The target is an ABM domain-containing protein from an unclassified Gemmatimonadota bacterium, possibly just one domain of it. Its site spans a helical surface running from Arg64 to Val80, the stretch around Pro91 and Lys92, and a hydrophobic patch formed by Ile2, Ile94, Val96 and Phe98.

The binder is a nanobody, numbered sequentially along its chain. Every structure and binding effect described here is predicted by computation, not measured.

Target sequence: MITITAQFTMKAGATSLALARVAAVRRQTDREQPGALVYLVHRLLDARKRPTRTLVFYECYRDRKALQAHLDSSSWKALVKGWSDCFEGTPKDIQVTFLARLAGFAHLEAPGTLR

Starting nanobody: QVQLQESGGGLVQAGGSLRLSCAASGSSIFFFNAGWYRQAPGKEREFVAGIYLGVYPYYADSVKGRFTISRDNAKNTVYLQMNSLKPEDTAVYYCAVRGFDDDDDDDDDDPLKSYWGQGTQVTVSS

The predicted pose of the binder on its target:
């Protein structure tokens, strides 16, 4: 089991496009990648709890093959190919952190927008 | 254990081309970051080209436009296509990979391991 966080920042003036492309990745992951066990997309909040342009992902994959299938997916490749359209820096600026899960559970309520 | 096998080096005239290969074997390994480094006699090892997150290629300025890195997921192999070679490209070229080891070794502070090949000589004659 592989647990990661990923973090990167949307360009000012391009947040609608950035979110649409991220949603395409999430939907393809849900639909086509059964080894992607958790895929949660967040906006980082500032000190006054307002959403910033920084996205934070919490992701869990069954194994290395499942993570590789995600990174090889057409929607992820398209997001990376068009990176400069909607994200700051380059894909090398994605902050990826690996986590060892000790314990936990999830009782997720849908936000009422997407499946 | 992960083993990296480089091939494709040799002697070539200036302006010529070579294709280096790096095949990973022995263990199941995730290629988080893979790439090529080189070391000329009397110089420090330097970065040449890499693939970040399996999909994003990046290059040292000295090789941009001449070298192309690529990956074949089915063969678990990384390639370096070197075109328009110059005498200054003469070096031992090393494949390097960062990824997960199959062994659960919880003594490491860094969950990713770095693996290096033995190197392959590239000599560009003028």
């Amino acid at each position: 089991m592989i647990t990661i966080t990923a973090q990167f920042t949307m360009k000012a003036g391009a947040t609608s496009l950035a979110l649409a492309r991220v949603a395409a990745v999430r939907r393809q992951t849900d639909r086509e990648q059964p080894g992607a066990l958790v895929y949660l997309v967040h906006r980082l909040l500032d000190a006054r709890k307002r959403p910033t342009r920084t996205l934070v992902f919490y992701e869990c994959y069954r194994d290395r093959k499942a993570l590789q299938a995600h990174l090889d997916s057409s929607s992820w490749k398209a997001l990376v190919k068009g990176w400069s359209d909607c994200f700051e820096g380059t894909p090398k600026d994605i902050q990826v952190t690996f986590l060892a899960r000790l314990a936990g559970f999830a009782h997720l309520e849908a936000p009422g927008t997407l499946r | 254990q992960v083993q990296l096998q480089e091939s494709g080096g040799g002697l070539v005239q200036a302006g010529g081309s070579l294709r280096l290969s790096c095949a990973a074997s022995g263990s199941s390994i995730f290629f988080f970051n893979a790439g090529w480094y080189r070391q000329a006699p009397g110089k420090e090892r330097e970065f040449v080209a890499g693939i970040y997150l399996g999909v994003y290629p990046y290059y040292a300025d000295s090789v941009k436009g001449r070298f192309t890195i690529s990956r074949d997921n089915a063969k678990n192999t990384v390639y370096l296509q070197m075109n328009s070679l110059k005498p200054e490209d003469t070096a031992v070229y090393y494949c390097a990979v960062r990824g997960f080891d199959d062994d659960d070794d919880d003594d490491d502070d860094d969950p990713l391991k770095s693996y290096w090949g033995q190197g392959t000589q590239v000599t560009v004659s003028s």

## Mutant 1: S28Y and G54R

In CDR1, Ser28 hydrogen-bonds through its backbone to target Arg64, while Gly54 in CDR2 makes no steady contact. Predicted affinity rises, and this mutant becomes the parent sequence. Tyr28 hydrogen-bonds to target Gln68, and Arg54 lies against target Gln68 and Leu71, forming a salt bridge with Asp72. Either mutation could be responsible.

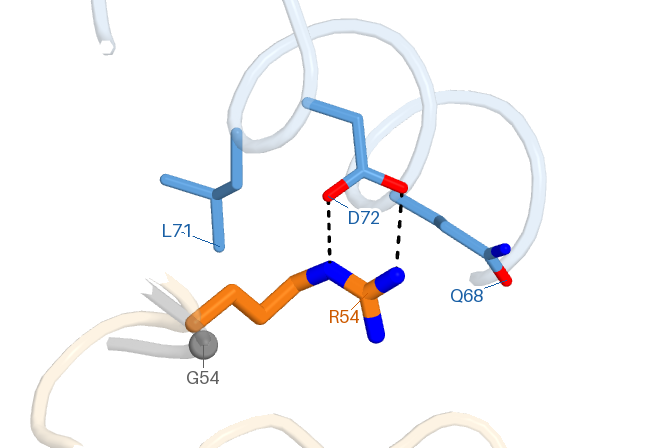
G54R beside target Gln68, Leu71 and Asp72, with the old side chain gray, the new one orange and target residues blue. The close-ups each come from a single predicted structure, whose polar contacts are dashed; the text follows the consensus of the predictions, so the two can differ.

## Mutant 2: L53I and F100L

Leu53 in CDR2 rests on target Ile94 and Val96, and Phe100 in CDR3 on target Ile2, Arg64 and Phe98. The pair is predicted to weaken binding. Ile53 shifts to target Trp76, Leu100 keeps only Phe98, and binder Tyr52 loses its contacts with target Pro91 and Ile94. Shape probably matters here as well as hydrophobicity.

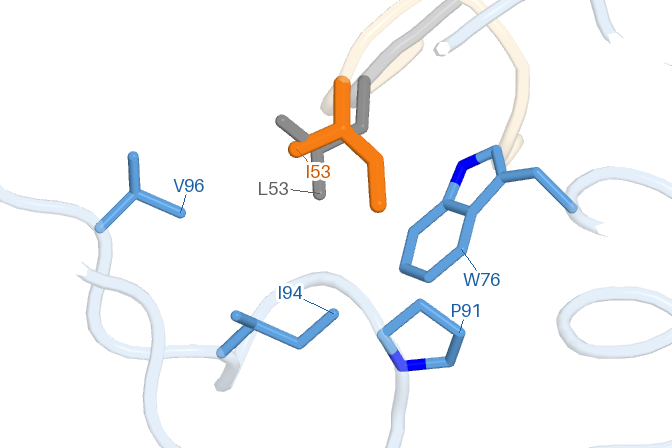
L53I with target Trp76, Pro91, Ile94 and Val96.

## Mutant 3: Y56I and F100E

Tyr56 in CDR2 covers target Val80, Thr90, Pro91 and Lys92, while Phe100 touches target Ile2, Arg64 and Phe98. Predicted affinity falls sharply, and no reliable complex emerges. Losing broad aromatic surfaces and placing a charge by the hydrophobic patch may both be costly.

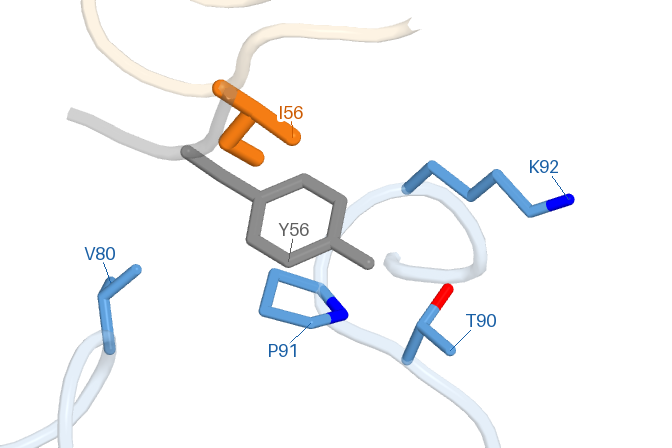
Y56I with target Val80, Thr90, Pro91 and Lys92.

## Mutant 4: Y52I and D101W

Tyr52 in CDR2 leans on target Pro91 and Lys92 and hydrogen-bonds to the Ile94 backbone. The backbone of CDR3's Asp101 bonds to target Arg64. These mutations are expected to reduce affinity greatly, leaving the binder's position uncertain. Isoleucine lacks tyrosine's ring and hydroxyl, though the bulky tryptophan could also be responsible.

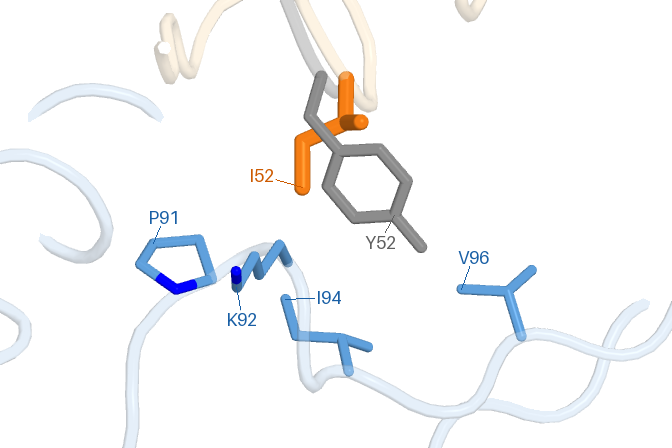
Y52I with target Pro91, Lys92, Ile94 and Val96.

## Mutant 5: Y58N

Tyr58 in CDR2 touches only target Lys92. Replacing it is predicted to weaken binding. Asn58 still reaches Lys92, but binder Tyr52 loses its Pro91 contact and Ile94 hydrogen bond, suggesting that the ring at 58 helps position its neighbor.

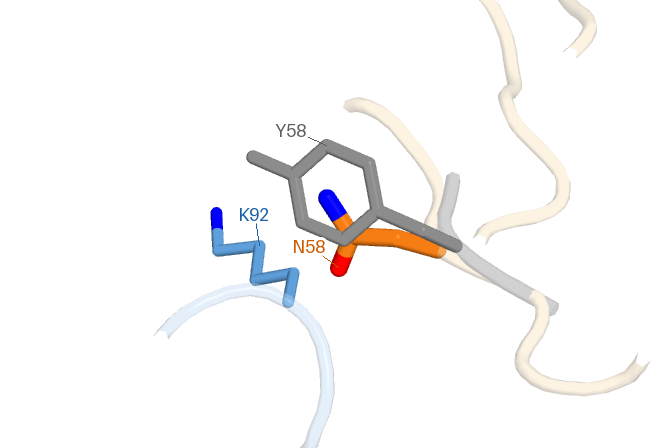
Y58N beside target Lys92.

## Mutant 6: Y58H and L112S

Tyr58 lies along target Lys92, and Leu112 in CDR3 sits against target Phe98. Predicted affinity falls steeply, with no dependable binding arrangement. Histidine may be a poor substitute for tyrosine, and serine offers little nonpolar surface to Phe98, but their effects cannot be separated.

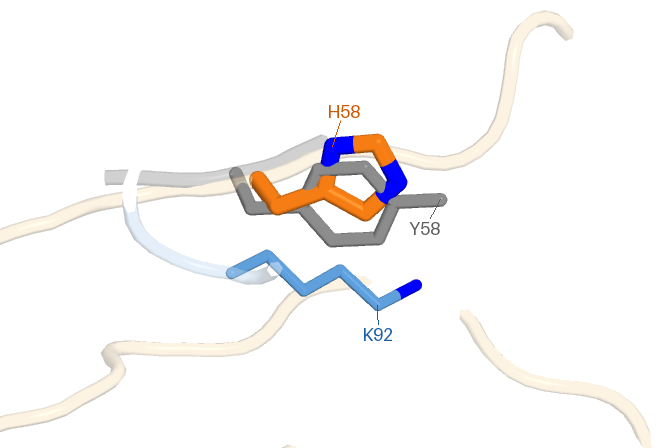
Y58H beside target Lys92.

## Mutant 7: F30S and D102Q

Phe30 in CDR1 contacts target Arg64, Leu67 and Gln68, and Asp102 in CDR3 forms a salt bridge with the same arginine. Together the mutations are predicted to weaken binding severely, and the docking becomes unreliable. Removing both nonpolar cover and a complementary charge around Arg64 is a plausible cause.

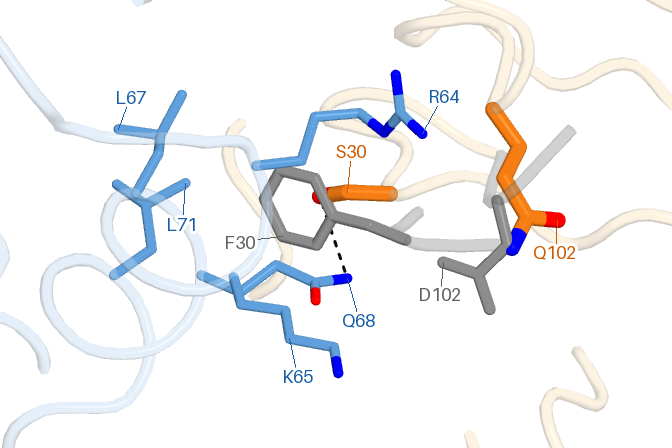
F30S and D102Q with target Arg64, Lys65, Leu67, Gln68 and Leu71.

## Mutant 8: Y28D and R54G

Tyr28 hydrogen-bonds to target Gln68, while Arg54 touches target Gln68 and Leu71 and pairs with Asp72. A large reduction in affinity is expected, and no convincing complex forms. Losing the arginine's contacts may contribute. However, the starting design also has Gly54, so Asp28 seems unhelpful in this particular background.

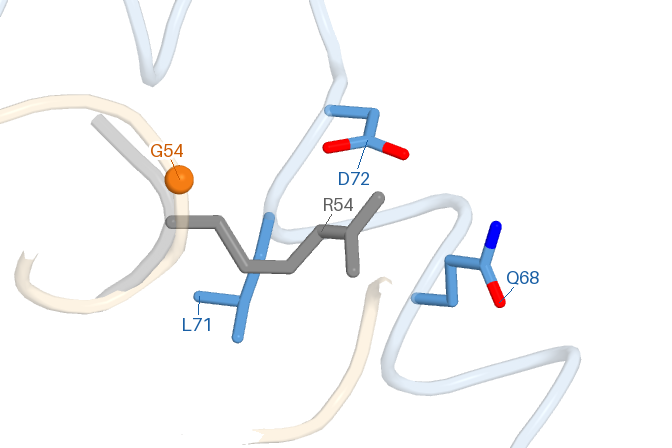
R54G, laid onto the parent sequence's pose, with target Gln68, Leu71 and Asp72.

## Mutant 9: F30M

Phe30 sits against target Arg64, Leu67 and Gln68. Methionine is expected to enhance affinity and is carried forward. It keeps those contacts, while binder Phe100 gains target Leu67 and binder Val55 loses target Trp76. A flexible nonpolar chain may fit this helix better than a rigid ring.

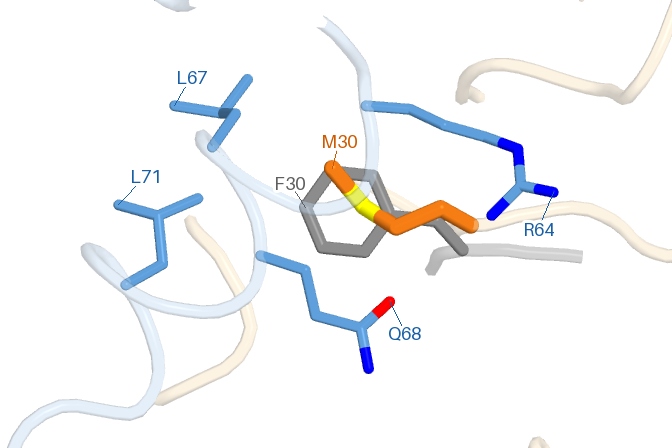
F30M with target Arg64, Leu67, Gln68 and Leu71.

## Mutant 10: Y28K and M30F

Tyr28 now touches target Arg64 as well as bonding to Gln68, and Met30 contacts both, plus target Leu67. Predicted affinity falls drastically, with no trustworthy placement. This sequence differs from mutant 1 only by Lys28, which implicates the lysine, probably through repulsion from target Arg64.

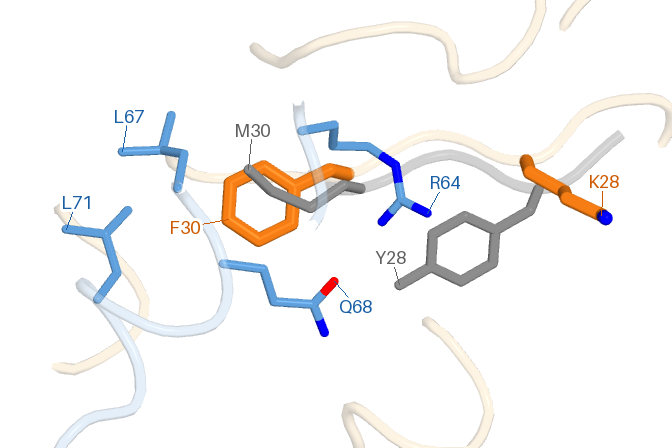
M30F and Y28K with target Arg64, Leu67, Gln68 and Leu71.

## Mutant 11: F31I

Phe31 in CDR1 has no lasting contact with the target. The mutation is predicted to strengthen binding and joins the parent sequence. Ile31 makes no steady contact either, so the contacts do not explain the gain.

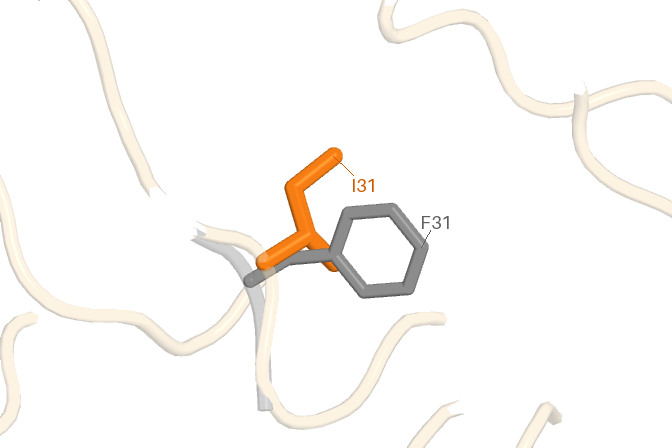
F31I, with no target residue close enough to draw.

## Mutant 12: Y58D

Tyr58 again starts against target Lys92. Aspartate is expected to reduce affinity. It forms a salt bridge with Lys92, yet binder Tyr52 loses its hold on target Pro91 and Ile94, as it does with Asn58, and binder Phe32 leaves target Leu67. The charge pair apparently cannot replace the ring's support.

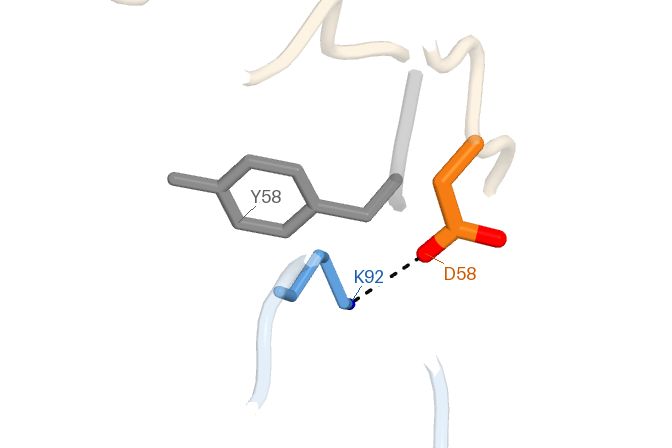
Y58D beside target Lys92.

## Mutant 13: Y28D and D110P

Tyr28 bonds to target Gln68, and Asp110 in CDR3 has no stable contact. Predicted affinity rises, and both mutations enter the parent sequence. Asp28 and binder Asp105 form salt bridges with target Arg64, Pro110 meets target Ile2, and binder Asp109 gains a backbone-to-backbone hydrogen bond with target Met1. Proline may organize the acidic loop, though neither mutation is tested alone here. The contrast with mutant 8 suggests that Asp28 depends on context.

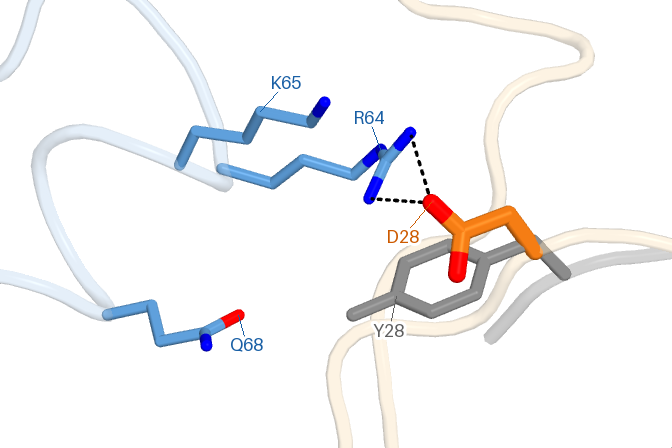
Y28D with target Arg64, Lys65 and Gln68.

## Mutant 14: I29A and D108N

Ile29 in CDR1 only grazes target Arg64, and Asp108 in CDR3 just brushes target Met1. The pair is predicted to weaken binding greatly. Ala29 has no steady contact, Asn108 still brushes Met1, and binder Asp105 loses its salt bridge with Arg64. These modest changes hardly explain so large a drop, though either residue might help shape its loop.

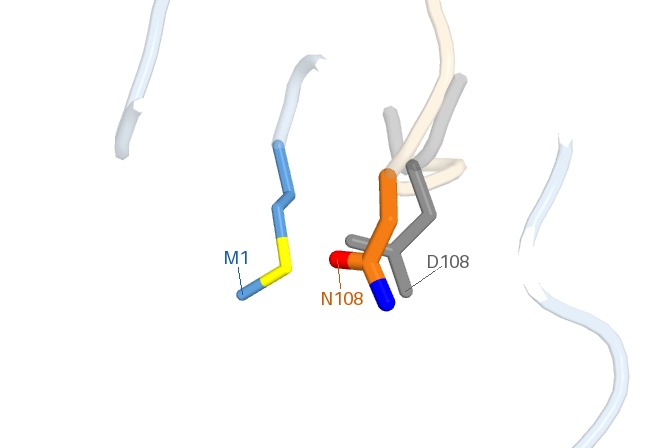
D108N beside target Met1.

## Mutant 15: Y52N

Tyr52 touches target Pro91 and Lys92 and bonds to the Ile94 backbone. Predicted affinity falls sharply. Asn52 keeps Lys92 but bonds to the Pro91 backbone instead. Binder Asp28 and Phe32 gain packing against target Arg64 and Val96, respectively, while CDR3 loses the Asp105 salt bridge and Asp109's contacts with target Met1 and Ala100. Asparagine is probably too short to anchor the binder as tyrosine does.

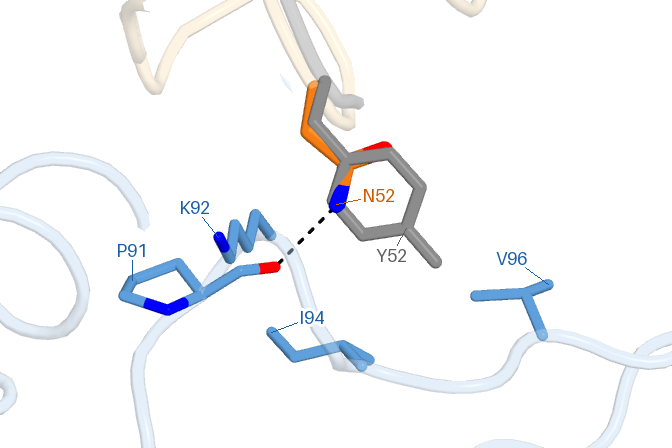
Y52N with target Pro91, Lys92, Ile94 and Val96.

## What the target wants

The best design is mutant 13, which carries S28D, F30M, F31I, G54R and D110P. Its interface is modelled confidently, and its predicted affinity is far above that of the starting design.

Final nanobody: QVQLQESGGGLVQAGGSLRLSCAASGSDIMIFNAGWYRQAPGKEREFVAGIYLRVYPYYADSVKGRFTISRDNAKNTVYLQMNSLKPEDTAVYYCAVRGFDDDDDDDDDPPLKSYWGQGTQVTVSS

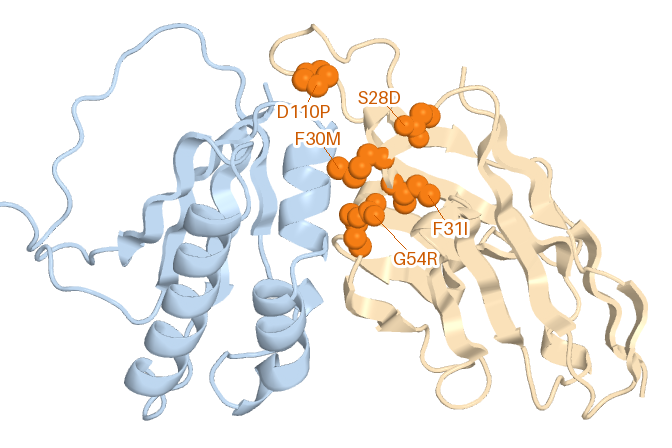
The whole final complex, with the target pale blue, the binder pale orange and side chains that differ from the start as orange spheres.

The predictions favor tyrosines in CDR2 facing target Pro91 and Lys92. The clearest evidence is for binder Tyr52, which reaches the target's Ile94 backbone, and Tyr58, which seems to support it. Tyr56 extends this surface to target Val80, although it is never changed alone.

Along the helix, they favor flexible, nonpolar Met30 against target Leu67. The best design also meets the target's charges with opposite ones, placing Asp28 and Asp105 by Arg64, and Arg54 and framework Arg71 by Asp72. It covers the hydrophobic patch with binder Phe32, Leu53, Phe100, Pro110 and Leu112, while the CDR3 backbone bonds to target Met1. The evidence for these charged and hydrophobic positions comes from paired mutations or contacts alone. Isoleucine is preferred to phenylalanine at binder position 31, for reasons that remain unclear.

The predictions argue against lysine at binder position 28 and against small polar replacements for Tyr52 or Tyr58, even ones that add a salt bridge. They also caution against altering lightly contacting loop residues such as binder Ile29 and Asp108 together.